A minibinder for a SnoaL-like domain

The target is a SnoaL-like domain-containing protein, possibly a single domain of it. The binding site spans several strands, a short helical stretch and nearby loops.

Target sequence: MSTTSTETETETEAETETEASVAAGVHRAVAAYAQALDAGRTDDLADLFAPDGVAEIAGMATFEGQDAIREGFAGFAPAAPQLHLVANTVLTSYTDEEATAVSDLAFFQRGESGWTVQLVGRYDDTLGLHDGVWKFRRRVTTFRS

Starting minibinder, 63 residues: MKLSAKDVIVRMIHAIDTGDEEELEFLLKYVKENNVFPAKAFPERIIEIIEEAIEEIRKEKAQ

The predicted pose of the binder on its target:
């Protein structure tokens, strides 16, 4: 029994809808992370990770699970105005329940002379769908020298 | 004035990039003397990074 062109078009449309749905969830999680971090909302930051999710700052620290992430990132709460600007997010692989993505980041702080970039880096992310919400399974932050 | 954990990390990365031994020695003392990081294992790793960087700078000067 041969597959018709209608069935093929339906599969292509479902794949396009899946990619768009995954991309929307991934971009939401990536943006929410920066917002929570810059606002010092450490509980919200931890909640963006799966219960057993991992946050790694390459070469410096690894925090396994939401409690460790909350405790570890409490020290990064802003003492002065700061901004993590995230861009160039690319969905590198996906299914309807798992995804990987990469992003660029620039970290700015406000000083007496205005906003200046302090660090440039990259996120390498693995995400999963948890109760209808895309959450980080692993986020690796790497700073470029 | 008090340095946040982020302040220490930013300054450490900059000092390593520029070979600023004096800044690294200041940061090392600061981290040892102040409770900058809430997670217990975090300060030990930062201290290791700074100590390794100071040693590399000194080795280059000794050549």
């Amino acid at each position: 029994m041969s597959t018709t062109s209608t069935e093929t078009e339906t599969e292509t449309e479902a794949e396009t809808e899946t990619e768009a749905s995954v991309a929307a969830g991934v971009h939401r999680a990536v943006a929410a992370y920066a917002q929570a971090l810059d606002a010092g909302r450490t509980d919200d930051l931890a909640d963006l990770f799966a219960p057993d999710g991992v946050a790694e700052i390459a070469g410096m620290a690894t925090f396994e699970g939401q409690d460790a992430i909350r405790e570890g990132f409490a020290g990064f709460a802003p003492a002065a105005p700061q901004l993590h600007l995230v861009a160039n997010t690319v969905l590198t692989s996906y299914t309807d329940e798992e995804a990987t993505a990469v992003s660029d980041l620039a970290f700015f702080q406000r000083g007496e002379s205005g906003w200046t970039v302090q660090l440039v880096g990259r996120y390498d992310d693995t995400l999963g769908l948890h109760d209808g919400v895309w959450k980080f399974r692993r986020r690796v932050t790497t700073f470029r020298s | 004035m008090k340095l946040s954990a982020k302040d220490v990390i930013v300054r450490m990365i900059h000092a390593i990039d520029t070979g600023d031994e004096e800044e690294l020695e200041f940061l090392l003392k600061y981290v040892k003397e102040n409770n900058v990081f809430p997670a217990k294992a975090f300060p030990e790793r930062i201290i290791e990074i700074i100590e390794e960087a100071i040693e590399e700078i000194r080795k280059e000067k000794a050549q």

All structures and outcomes here come from computer prediction of the complex, and none from measurement at the bench. Each mutant is made from the best binder so far, called the baseline, and compared with it. Substitutions are always in the binder.

What does K61R do? The prediction is essentially unchanged, so the starting design remains the baseline. Position 61 lies near the end of the binder's third helix, where neither lysine nor arginine keeps a lasting contact with the target.

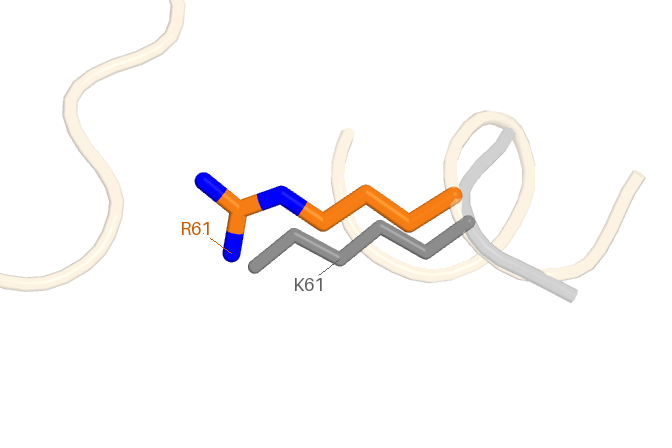
K61R, with no target residue near enough to draw; close-ups show the old side chain in gray, the new one in orange and any target residues in blue. Dashes in these pictures mark polar contacts in a single prediction; the text follows the consensus of the predictions, so the two can differ.

How does K6M+E60R fare? It comes out far ahead in the prediction and becomes the baseline. In the binder's first helix, Lys6 lay against target Phe76 and Phe107 and hydrogen-bonded to His84. Met6 gives up that bond, keeps both rings and reaches target Phe143. Elsewhere, binder Ala5 gains a backbone-to-backbone hydrogen bond with target Gly75, Ile9 meets target Phe143, and Ile46 meets target Met60. A flexible, uncharged side chain plausibly suits this aromatic patch better than lysine does. Position 60 stays off the interface, making K6M the likelier cause, though neither substitution is tested alone.

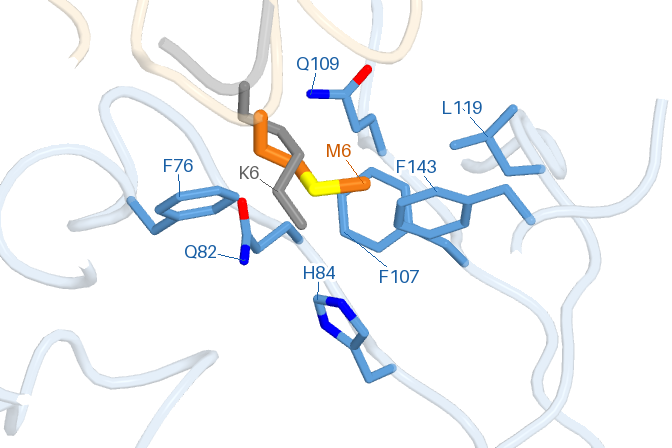
K6M among target Phe76, His84, Phe107 and Phe143.

What happens with A39V? This mutant falls behind in the prediction. Ala39, in a binder loop, rests against target Phe63, and valine keeps that contact while adding target Glu71 and Gly72. The branched side chain may crowd the target's helix, a reminder that touching more of the target need not improve a design.

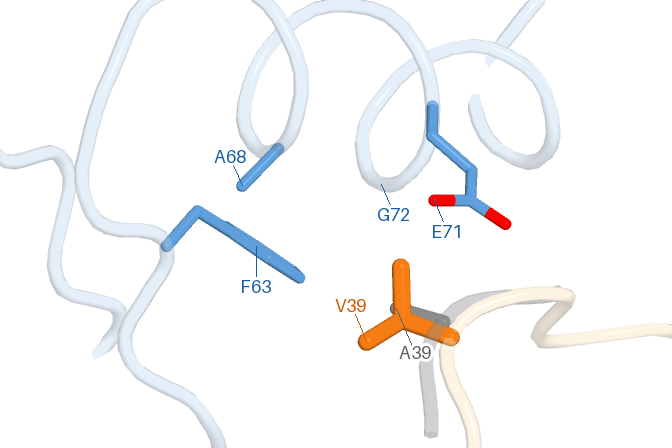
A39V beside target Phe63, Glu71 and Gly72.

Does D17N make a difference? Yes, it comes out behind in the prediction. Asp17 in the binder's first helix only grazes target Ser145, whereas asparagine sits more closely against it. The substitution removes a negative charge with little change in shape, but the contacts do not explain the setback.

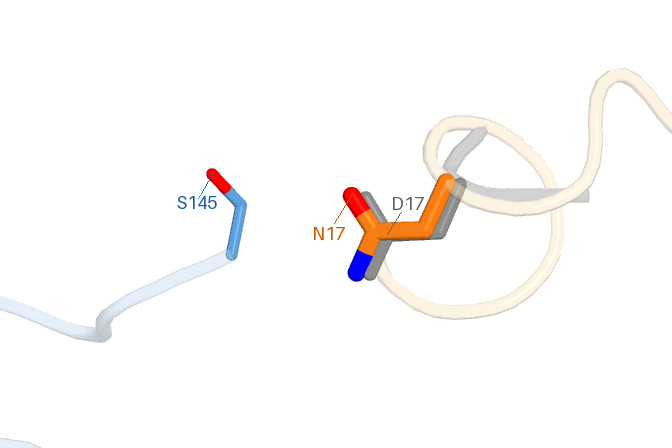
D17N next to target Ser145.

Where does H14Q land? The prediction puts it far behind. His14, on the binder's first helix, leans on target Gln118 and hydrogen-bonds to its backbone. Glutamine keeps the backbone bond but trades the packing for further hydrogen bonding to Gln118. In this baseline, the fit of the flat ring may be worth more than an added polar contact.

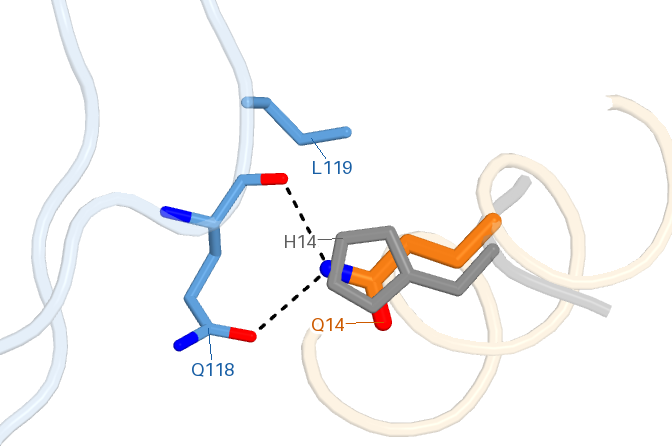
H14Q with target Gln118 and Leu119.

How does M6I compare? It finishes far behind in the prediction. Binder Met6 spans target Phe76, Phe107 and Phe143, but isoleucine holds only Phe107, and binder Ile9 loses Phe143 as well. Both side chains are hydrophobic, so shape is the likely difference: isoleucine is shorter and branches next to the backbone, while methionine can thread between rings.

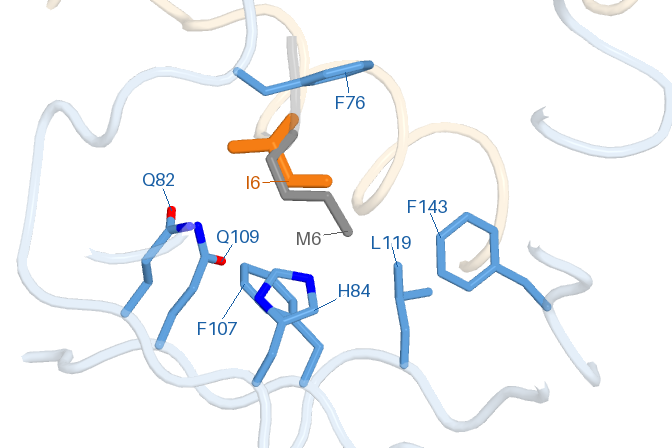
M6I among target Phe76, Phe107 and Phe143.

What comes of I9V+A39Y? The pair trails the baseline by a wide margin in the prediction. Shortening binder Ile9 preserves contact with target Met60 and Phe76 but drops Phe143. Binder Tyr39, like valine before it, extends beyond target Phe63 to Glu71 and Gly72. Binder Met6 also loses target Phe143, and Ile46 loses target Met60. An underfilled core, a crowded loop or both could be responsible.

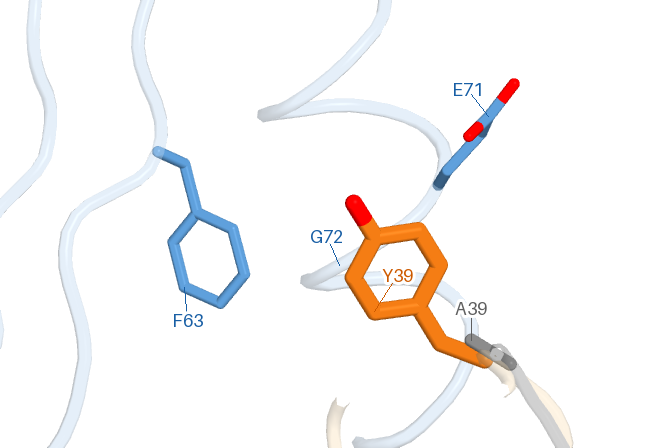
A39Y near target Phe63, Glu71 and Gly72, with the old binder laid onto the new pose.

What is the effect of V10A? It comes out ahead in the prediction, and the baseline now carries K6M+V10A+E60R. Val10 in the binder's first helix touched target Phe107, Gln118 and Leu119. Alanine touches only Leu119, which binder Met6 now reaches too. Trimming this side chain may let the helix settle more comfortably against the target's strands.

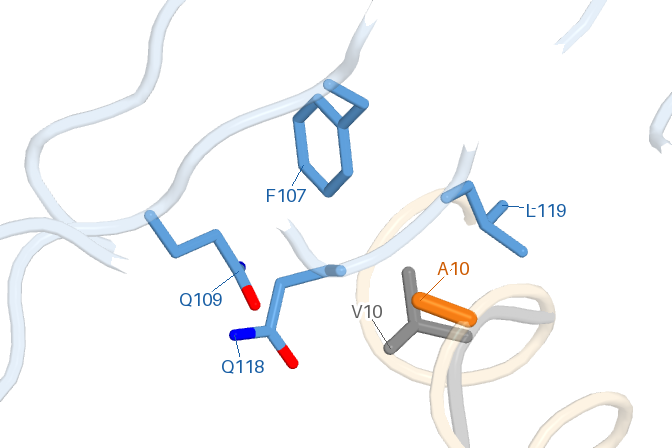
V10A facing target Phe107, Gln118 and Leu119.

How does H14Q+A39V do? It ends up behind in the prediction. In the new baseline, binder His14 has no persistent target contact, and Gln14 adds hydrogen bonds to target Gln118, including its backbone. Binder Val39 touches target Glu71 as well as Phe63. Binder Met12 and Ile13 pick up target Met60, while Met6 loses target Leu119. Both substitutions were setbacks earlier, and this mutant alone cannot separate them.

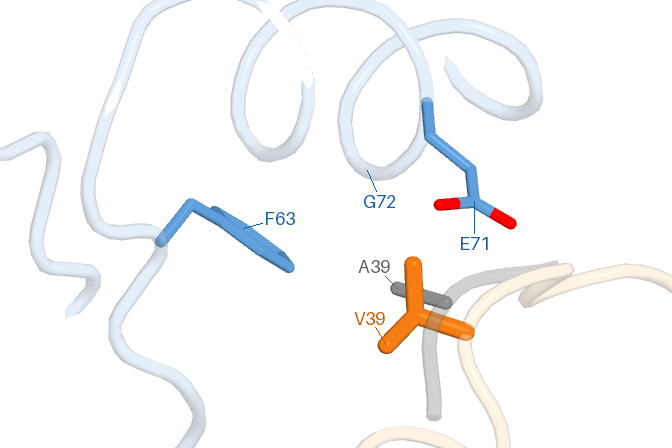
A39V with target Phe63, Glu71 and Gly72.

And A39V alone on this baseline? It too comes out behind in the prediction. Valine again adds target Glu71 to the Phe63 contact, and binder Met6 again loses target Leu119. The loop substitution is thus enough to cause a setback, perhaps because its bulk shifts how the whole binder sits.

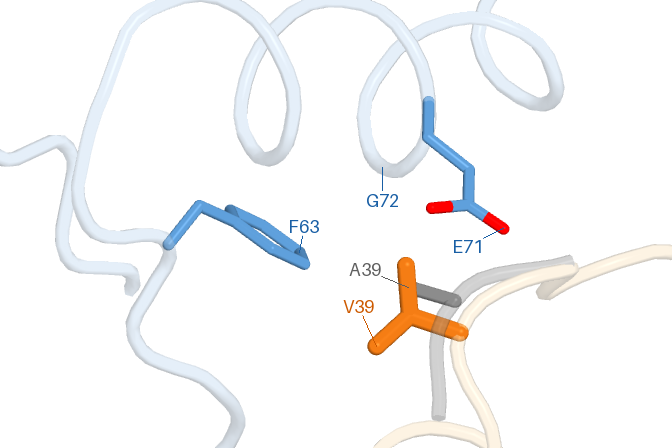
A39V alongside target Phe63, Glu71 and Gly72.

Does K59R matter? The prediction has it about level, and the baseline stays. Position 59 is toward the end of the binder's third helix, and neither of these positively charged side chains engages the target in a sustained way.

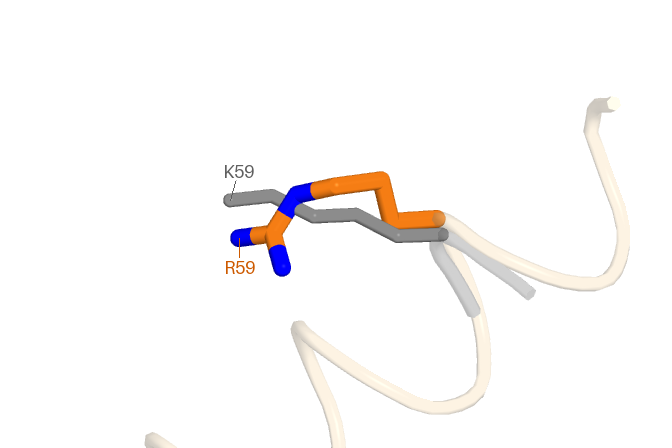
K59R, with no target residue close enough to draw.

What about H14Q+K59R? This mutant roughly ties in the prediction and is not kept. Binder Gln14 makes its hydrogen bonds to target Gln118, Arg59 stays off the interface, and Met6 loses target Leu119. The contrast with the earlier large cost of H14Q suggests that context matters. With alanine at binder position 10, His14 no longer rests on target Gln118, so replacing it may sacrifice little.

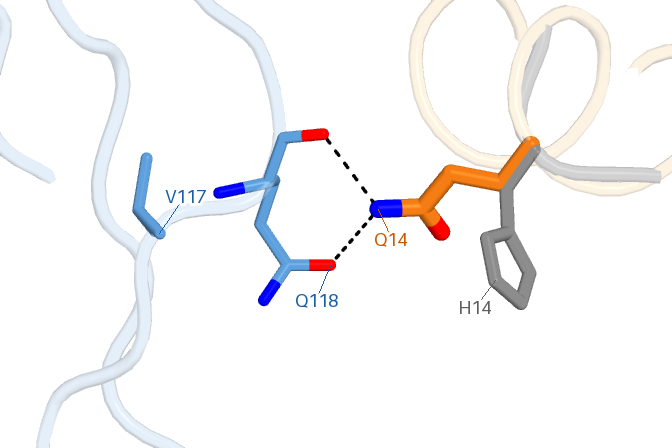
H14Q beside target Val117 and Gln118.

How does D17N+K61R turn out? It lands behind in the prediction. Binder Asn17 again presses on target Ser145, which aspartate only brushed, and position 61 remains disengaged. The earlier single mutants point to D17N as the likely cause, possibly through the lost charge.

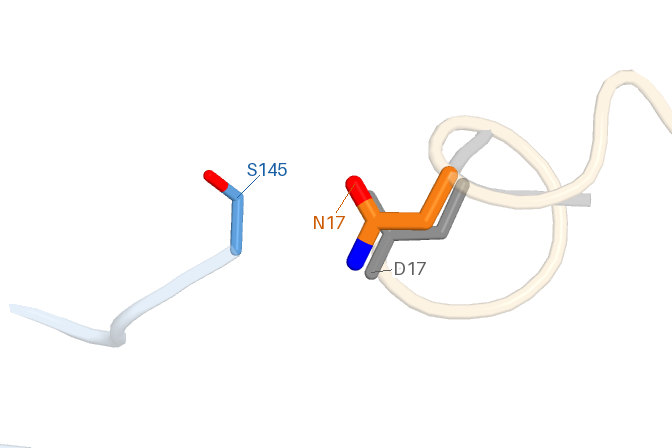
D17N with target Ser145.

What follows from D7L+P38E? The prediction places it far behind. Asp7 in the binder's first helix hydrogen-bonds to target Gln109, and leucine replaces that bond with packing against target Gln109 and Gln118. In the binder's loop, Pro38 skimmed target Glu71, Ala74 and Gly75, while glutamate lies against the latter two. Binder Lys2, Ala10 and Met12 gain target Ala79, Gln118 and Met60 respectively, but Ala39 loses target Phe63. Losing either the hydrogen bond or proline's restraint on the loop could account for the result.

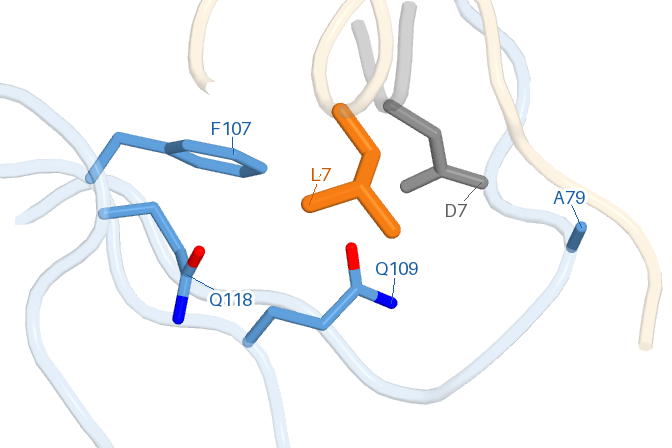
D7L near target Ala79, Phe107, Gln109 and Gln118.

What does I9E bring? It comes out far behind in the prediction. Binder Ile9 sits among target Met60, Phe76 and Phe143. With glutamate there, the binder cannot be placed reliably, so no new contacts can be described. Burying a charge among these nonpolar side chains is probably too costly.

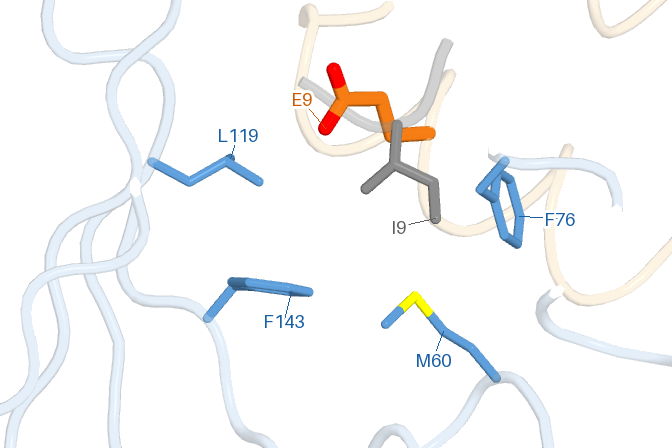
I9E with target Met60, Phe76, Leu119 and Phe143.

Does I49L change anything? It runs about even in the prediction, leaving the baseline in place. At this position in the binder's third helix, both isomers make only glancing contact with target Gly59 and Met60. Binder Ile13 gains contact with target Ser145, to no evident benefit.

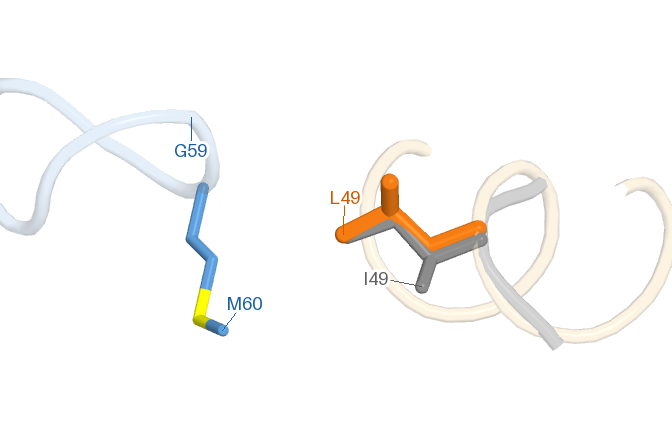
I49L beside target Gly59 and Met60.

The best design overall is K6M+V10A+E60R. It comes out far ahead of the start in the prediction, and its interface is modelled with confidence.

Final sequence: MKLSAMDVIARMIHAIDTGDEEELEFLLKYVKENNVFPAKAFPERIIEIIEEAIEEIRKRKAQ

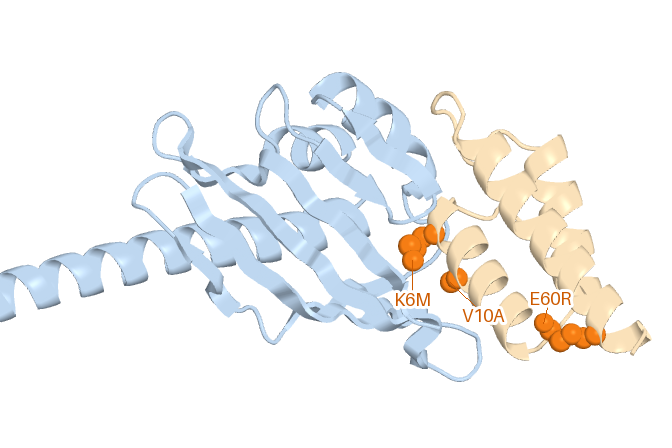
The final complex, with the target in pale blue, the binder in pale orange and the side chains that differ from the start as orange spheres.

For this target, the predictions favor a binder whose first helix lays nonpolar side chains into an aromatic patch. At binder position 6 they prefer long, flexible methionine, which touches target Phe76, His84, Phe107, Leu119 and Phe143. At position 9 they prefer isoleucine, bridging target Met60, Phe76 and Phe143, and at position 10 a small alanine against target Leu119. Alanine is also favored at loop position 39, next to target Phe63.

Other contacts support the modelled interface, though none is tested in isolation. Binder Ala5 and Asp7 hydrogen-bond to target Gly75 and Gln109 respectively, and Ile13 covers target Leu119 and Phe143. From the binder's third helix, Phe42, Arg45 and Ile46 surround target Met60. Phe42 also meets target Ala61, Phe63 and Phe76, and Arg45 bonds to the backbone of target Gly59.

The predictions argue against a negative charge at binder position 9, a shorter branched side chain at 6, extra bulk at 10 or 39, and asparagine in place of Asp17. Histidine is preferred to glutamine at 14 when it packs against the target, while conservative substitutions at 49, 59 and 61 make little predicted difference.